The target is a DUF4326 domain-containing protein from Actinomycetes.

Target sequence: MPHRVRVEGDRYHGHVPEGAIYVGRAAPGLKRSPYANPHAVDKACRACGGKVHDRAEMMELYRLHLRDHPDLVAAARRELAGHDLACWCRPDQPCHADVLLDVAAGKGP

Starting minibinder sequence: SEDRARIAKTFLRENVDEEQYRRAQRAAGDDPKRLIRLTNRYLREVPGDQFADQLARDDEDEG

This is the structural model for those sequences.
Amino acid sequence: MPHRVRVEGDRYHGHVPEGAIYVGRAAPGLKRSPYANPHAVDKACRACGGKVHDRAEMMELYRLHLRDHPDLVAAARRELAGHDLACWCRPDQPCHADVLLDVAAGKGP
Amino acid sequence: SEDRARIAKTFLRENVDEEQYRRAQRAAGDDPKRLIRLTNRYLREVPGDQFADQLARDDEDEG
Repeated sequence: MPHRVRVEGDRYHGHVPEGAIYVGRAAPGLKRSPYANPHAVDKACRACGGKVHDRAEMMELYRLHLRDHPDLVAAARRELAGHDLACWCRPDQPCHADVLLDVAAGKGP
Repeated sequence: SEDRARIAKTFLRENVDEEQYRRAQRAAGDDPKRLIRLTNRYLREVPGDQFADQLARDDEDEG
């Protein structure tokens, strides 16, 4: 089963593990993904007028974002299915890549 | 360092539109620390469309 994997290296020298697809924001050496999360967690979220979200709220906002963009859901099912997905988040924290894994497998958002 | 400033400049050129990039260069001048600070802020907080406005500030918490 595909898994979430962490980008290797530091923020100026990030490397995506072999076979994984990057789903994060732009960083040096890493092109911005169309699947990047537009919402912030634990700090002012510009997409929401500066509101501060906990991680559970951010996860629900990302699900809503995908519901509002059926083109992204269709693309995820075509392009991400069967691939590990790379992001910067710590393994012990939920992140938007977890939602994308479910969507690419035909679930949700 | 100068290597990080070079990486930061390339990253900014590729990720903000041309007008915003040129405004950021003018605001930073030849100060590599300002380019690094702005890039780090972009990576954490501010979408590229606000990039030049952030250069008008002093350094934030991390370089």

All structures and outcomes here are computed predictions, not laboratory measurements.

## Design 1

Problem: The starting binder is the reference, the best design so far. Would changing its Ala8 to Met, Phe11 to Tyr, Tyr42 to Trp and Gln50 to Tyr cost it grip on the target?

Solution: Yes, its predicted grip loosens. These edits enlarge side chains in helix 1, helix 3 and the following loop, but neither binder has a reliable pose, so contacts cannot explain the loss.

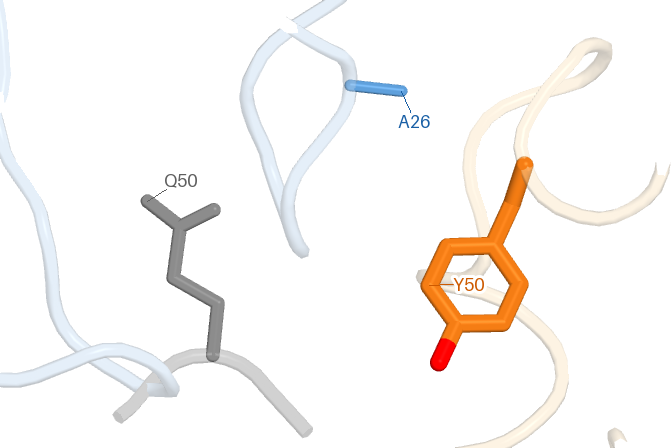
Gln50 to Tyr near target Ala26, with the old binder overlaid on the new pose (old side chain gray, new orange, target residues blue). Dashes in these pictures mark polar contacts in a single prediction; the text goes by what most predictions agree on, which may be fewer bonds.

## Design 2

Problem: Do Arg4 to Leu, Phe11 to Tyr, Asp49 to His and Gln50 to Ile strengthen, weaken or preserve binding?

Solution: They weaken it, by this estimate. Helix 1 loses a positive charge and the loop a negative one, but with placement still uncertain, the cause is unclear.

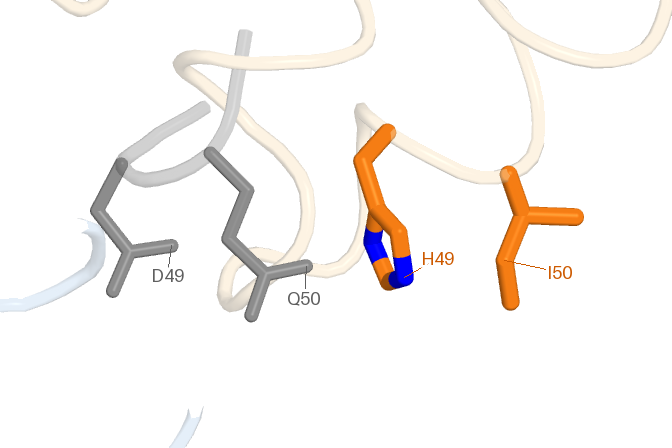
Gln50 to Ile and Asp49 to His, with the old binder overlaid on the new pose.

## Design 3

Problem: What is the verdict on Ala8 to Val?

Solution: Neutral, as modelled. A slightly larger, branched side chain in helix 1 leaves the pose unresolved, and the reference stays.

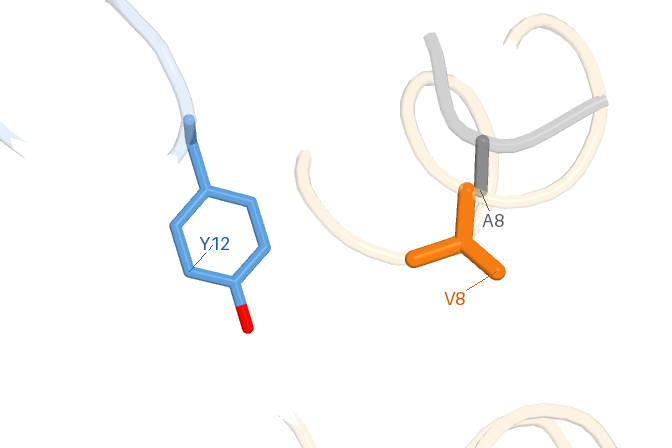
Ala8 to Val beside target Tyr12.

## Design 4

Problem: What happens to binding with Arg4 to Ala, Gln50 to Tyr and Glu62 to Asp?

Solution: It is predicted to go down. The edits remove a charge from helix 1, put a ring in the loop and shorten an acid in helix 4. No dependable pose shows which matters.

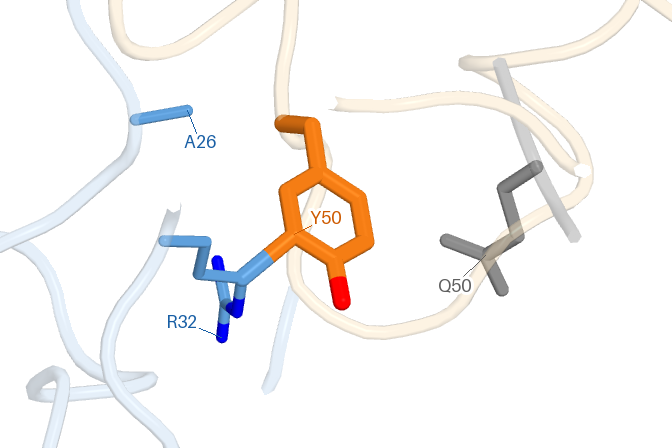
Gln50 to Tyr near target Ala26 and Arg32, with the old binder overlaid on the new pose.

## Design 5

Problem: With Gln20 to Glu, Val46 to Met, Gln50 to Glu and Ala56 to Asp, does the binder lose or gain affinity?

Solution: It gains predicted affinity and becomes the reference, now with a credible pose. In the loop, Met46 lies against target Arg25 and makes a backbone hydrogen bond to target Lys43, while Glu50 grazes target Trp88 and Cys89. Glu20 in helix 2 and Asp56 in helix 4 make no lasting contact. The added acids may suit this arginine-rich site, but no single edit can take the credit.

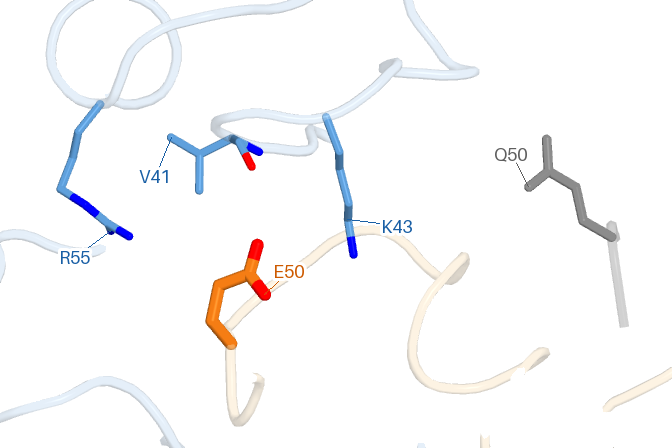
Gln50 to Glu near target Val41, Lys43 and Arg55, with the old binder overlaid on the new pose.

## Design 6

Problem: Would Met46 to Gln loosen the binder's grip?

Solution: No, its modelled grip stays about the same, and Met46 remains. Gln also rests on target Arg25 and keeps the backbone bond to target Lys43, suggesting that a polar side chain of similar length serves as well. Elsewhere, binder Ala8 loses contact with target Tyr12.

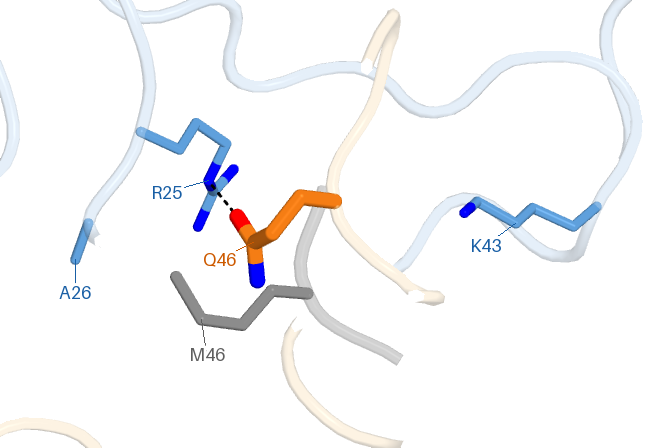
Met46 to Gln near target Arg25, Ala26 and Lys43.

## Design 7

Problem: Is binding strengthened, weakened or preserved by Asn15 to Asp, Leu43 to Arg, Glu50 to Lys and Leu55 to Phe?

Solution: Greatly weakened, by this estimate, and the pose becomes unreliable. In the reference, Leu43 of helix 3 sits against target Pro28 and bonds through its backbone to target Arg25. Leu55 leans on target Arg11, while Asn15 and Glu50 make only slight contact. New positive charges may be repelled by this basic surface, though the edits are not separated.

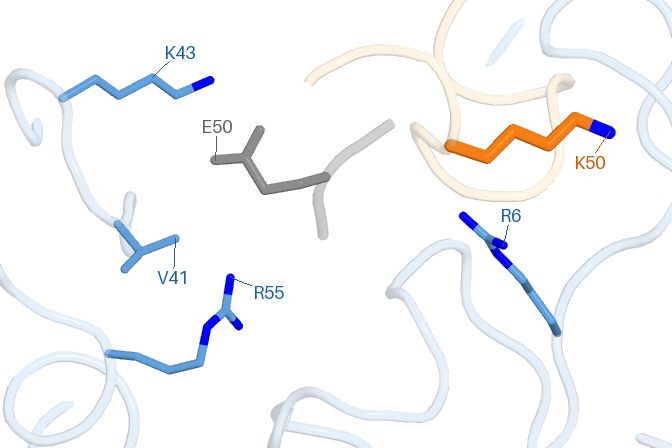
Glu50 to Lys near target Arg6, Val41, Lys43 and Arg55, with the variant overlaid on the earlier pose.

## Design 8

Problem: What is the verdict on Ile36 to Leu?

Solution: Neutral, in the prediction. From helix 3, Leu settles against target Tyr12, which Ile only brushes. The fuller contact brings no clear benefit, so Ile36 stays.

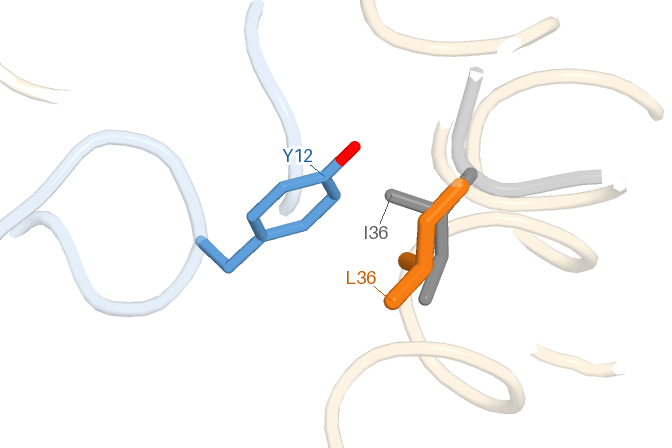
Ile36 to Leu beside target Tyr12.

## Design 9

Problem: What happens to binding with Tyr42 to Phe?

Solution: It is expected to stay put, and Tyr42 is kept. Either ring in helix 3 only skims target Arg25, so the hydroxyl seems dispensable. Binder Asp58 loses its packing and salt bridge with target Arg11 at no evident cost.

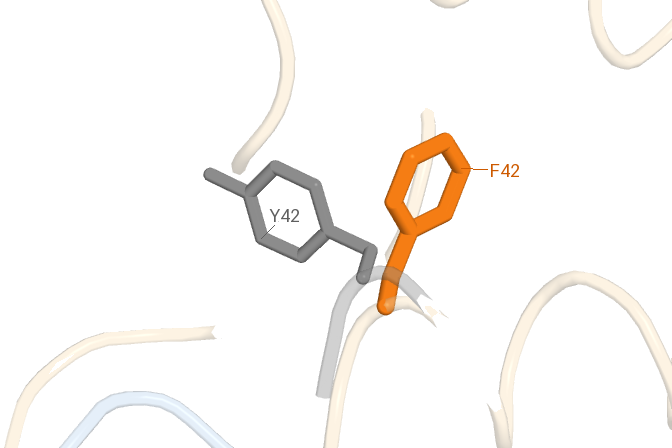
Tyr42 to Phe in the binder.

## Design 10

Problem: Is affinity lost or gained with Asp3 to Glu, Thr39 to Ser and Pro47 to Asp?

Solution: Predicted affinity is lost, along with a trustworthy pose. In the reference, Asp3 of helix 1 hydrogen-bonds to target His13, Thr39 of helix 3 meets target Tyr12, and loop residue Pro47 rests on target Pro38. A longer acid, a missing methyl group or a floppier loop could each be responsible.

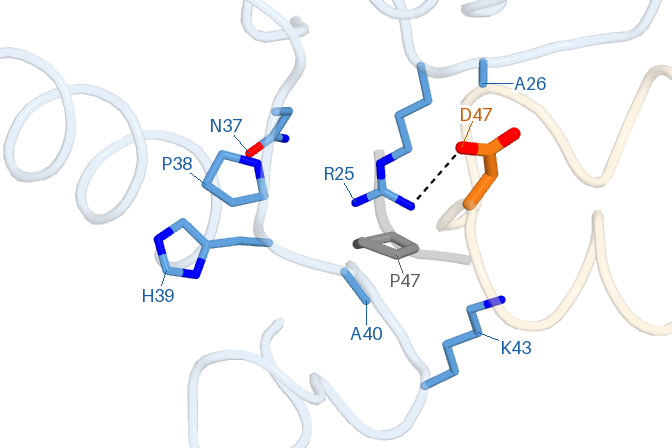
Pro47 to Asp near target Arg25, Asn37, Pro38 and His39.

## Design 11

Problem: Would a binder with Leu55 to Asp lose grip?

Solution: No, its computed grip is about the same, so Leu55 remains in helix 4. Asp keeps little of Leu's contact with target Arg11, and binder Asn40 loses its hydrogen bond to that arginine. Binder Asp49 may compensate by bonding to target Asn37 and contacting target Met58.

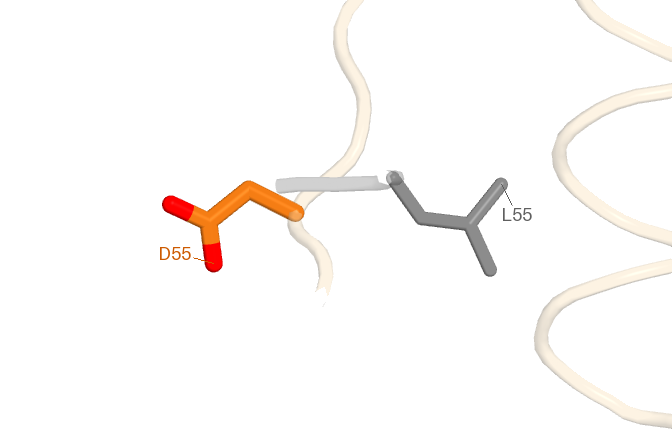
Leu55 to Asp, with the old binder overlaid on the new pose.

## Design 12

Problem: Do Ile7 to Tyr, Ala8 to Leu and Phe51 to Val strengthen, weaken or preserve binding?

Solution: They weaken it sharply, by this estimate, leaving no reliable pose. In the reference, Ile7 and Ala8 of helix 1 fit against target Tyr12, and loop residue Phe51 contacts target Arg11, Arg25 and Trp88. Larger residues may crowd the tyrosine, and Val lacks the flat face that suits arginine and tryptophan. Either effect could contribute.

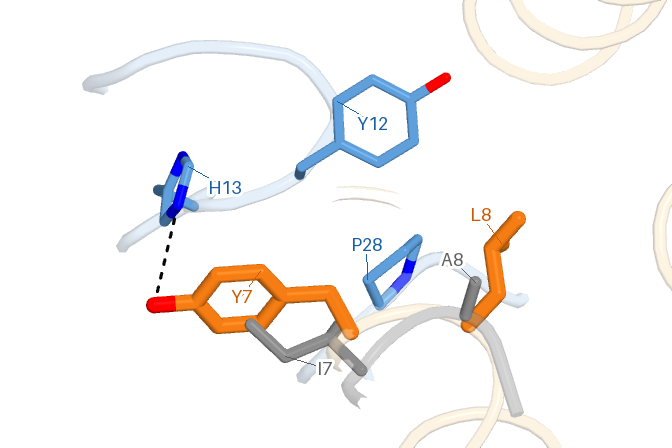
Ile7 to Tyr and Ala8 to Leu near target Tyr12, His13 and Pro28.

## Design 13

Problem: What is the verdict on Ile36 to Leu, Gly48 to Leu and Glu50 to Asp?

Solution: Strongly detrimental, as predicted, with placement again uncertain. Ile36 to Leu is neutral alone, which points toward the loop edits. In the reference, Gly48 bonds backbone to backbone with target His39, perhaps in a shape that Leu cannot adopt. Shortening Glu50, at the edge of target Trp88 and Cys89, may also matter.

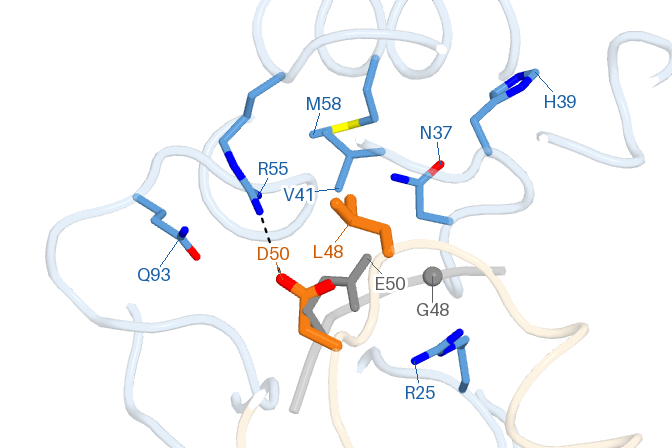
Gly48 to Leu and Glu50 to Asp near target Arg25, Asn37, His39, Val41 and Arg55.

## Design 14

Problem: What happens to binding with Ala52 to Asp?

Solution: It is predicted to go up greatly, and this design becomes the reference. Ala52 makes no persistent contact from the loop, whereas Asp lies against target Arg90, forms a salt bridge with it and makes a backbone hydrogen bond to target Arg6.

Neighboring binder Asp53 gains contact with target Asp10, plus a salt bridge to target Arg11 and a hydrogen bond to its backbone. Pairing acids with arginines apparently outweighs the contacts that binder Asn40 and Asp58 lose with target Arg11, and Met46 with target Arg25.

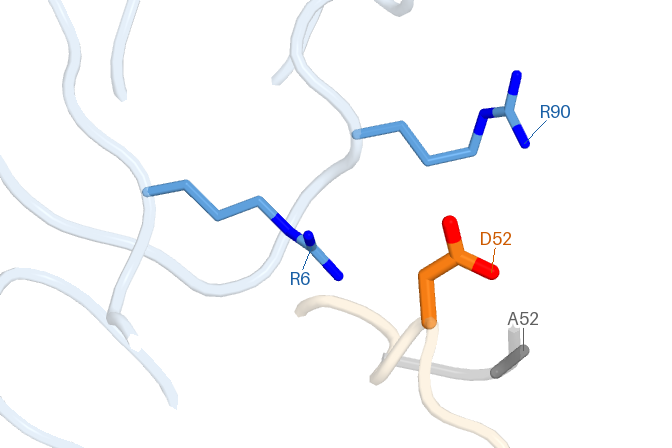
Ala52 to Asp near target Arg6 and Arg90, with the old binder overlaid on the new pose.

## Design 15

Problem: Does the binder lose or gain affinity with Asn15 to Gln, Gln25 to Leu and Arg57 to Glu?

Solution: It gains modelled affinity, and all three edits enter the reference. Position 15 in helix 1 still only grazes target Ala26, positions 25 and 57 in helices 2 and 4 make no steady contact, and binder Ile7 loses its packing with target Pro28. Contacts do not explain the gain, though a more negative overall charge might help.

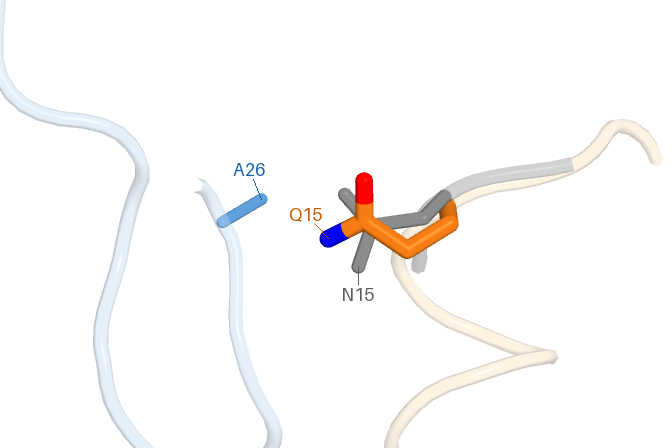
Asn15 to Gln beside target Ala26.

## Design 16

Problem: Would Asp52 to Gly cost the binder grip?

Solution: Yes, its predicted grip loosens greatly. Gly gives up the contacts with target Arg6 and Arg90, and binder Asp49 loses its bonds and packing with target Arg25. New loop contacts, including Met46 with target Arg25 and Glu50 with target Gly24, do not make up for this. Since Ala and Gly both fare far worse, Asp52 probably helps anchor the loop.

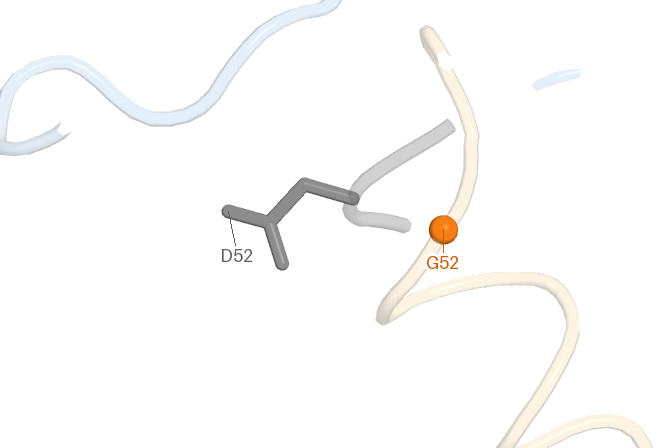
Asp52 to Gly, with the old binder overlaid on the new pose.

## Design 17

Problem: Is binding strengthened, weakened or preserved by Ile7 to Met, Glu18 to Asp and Met46 to Gln?

Solution: Much weakened, by this estimate, and the pose shifts. Met7 keeps target Tyr12 but trades target His13 for Pro28, while position 18 in helix 2 has no steady contact either way. Gln46 makes backbone bonds to target Arg25 and Lys43, but binder Asp49 loses its hydrogen bonds to that arginine. Met46 to Gln alone is neutral in Design 6, so the other edits or the changed context may be responsible.

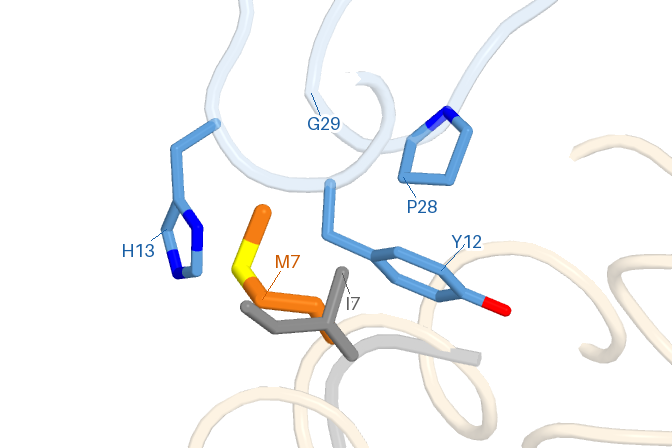
Ile7 to Met near target Tyr12, His13, Pro28 and Gly29.

## Design 18

Problem: What is the verdict on Glu18 to Asp, Pro47 to Phe and Asp56 to Glu?

Solution: Detrimental, as computed. Phe47 presses against target Arg25, Ala27 and Trp88, replacing Pro's light contacts, and Asp18 brushes target Arg46. However, the binder shifts, position 56 loses its salt bridge to target Arg11, and binder Ala8 and Ile36 leave target Tyr12. The ring may gain its contacts at the expense of the wider fit, though its effect is not isolated.

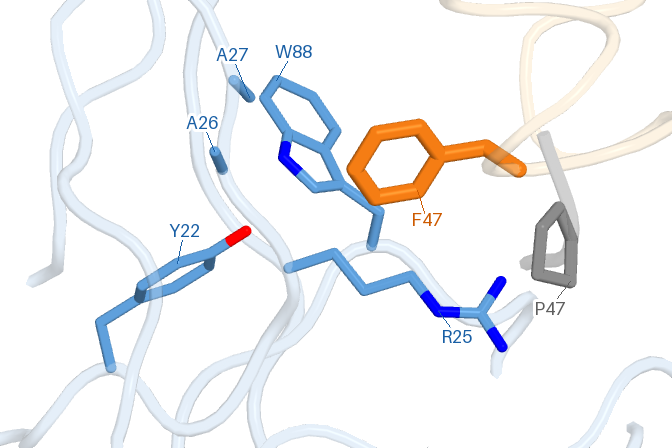
Pro47 to Phe near target Arg25, Ala27 and Trp88, with the old binder overlaid on the new pose.

## Design 19

Problem: What happens to binding with Glu50 to Trp?

Solution: It is expected to fall steeply. Glu only skims target Val41, Trp88 and Cys89, while Trp lies against target Arg25, Ala27 and Trp88. Binder Asp49 gains a salt bridge to target Arg55 but loses its backbone bond to target Arg25. Binder Glu45 also loses its bond to target Arg46, and Ile36 its packing with target Tyr12. The bulky ring may compete for the surface that binder Phe51 uses, and it removes a negative charge.

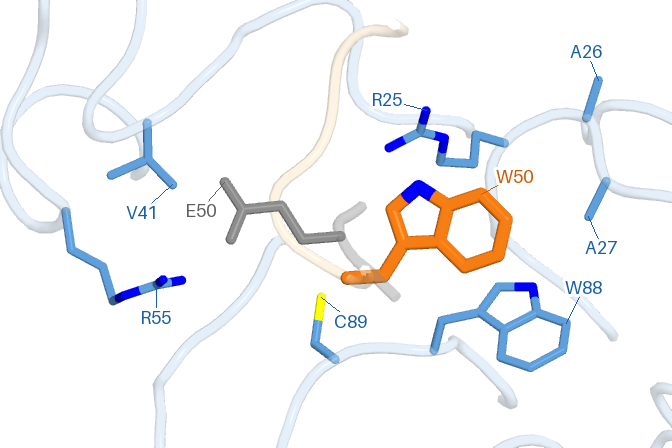
Glu50 to Trp near target Arg25, Ala27, Val41, Arg55, Trp88 and Cys89.

## What the target wants

Design 15 is the best overall, with far better predicted binding than the start and a confidently modelled interface. It carries Asn15 to Gln, Gln20 to Glu, Gln25 to Leu, Val46 to Met, Gln50 to Glu, Ala52 to Asp, Ala56 to Asp and Arg57 to Glu.

Final sequence: SEDRARIAKTFLREQVDEEEYRRALRAAGDDPKRLIRLTNRYLREMPGDEFDDQLDEDDEDEG

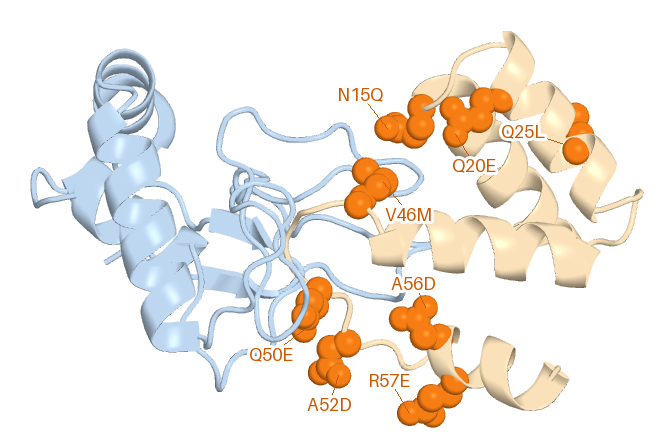
The final complex, with the target pale blue, the binder pale orange and side chains that differ from the start as orange spheres.

The predictions favor an acidic stretch facing the target's arginines. Binder Asp52, against target Arg6 and Arg90, has the clearest support, although its salt bridge does not persist in the final model. Asp49 bonds to the backbone of target Arg25 and Trp88, and Asp53 and Asp56 pair with target Arg11. Among these acids, aromatic Phe51 covers target Arg11, Arg25, Ala27 and Trp88.

The favored pose also surrounds target Tyr12 with compact, largely nonpolar side chains at binder positions 7, 8, 36 and 39, plus a hydrogen bond from Asn40. Binder Phe11 and Leu43 cover target Pro28, while binder Asp3 and Arg4 meet target His13 and Asp10. These preferences are less certain, resting mostly on contacts and combined edits.

Leu36, Phe42, Gln46 and Asp55 are each tolerated singly in the binder. The predictions argue against Ala or Gly at 52 and Trp at 50 and, more tentatively, against added positive charge, a smaller residue at 51, or bulk at 7, 8, 47 and 48. They favor preserving the loop's hydrogen bonds over adding local packing that displaces them.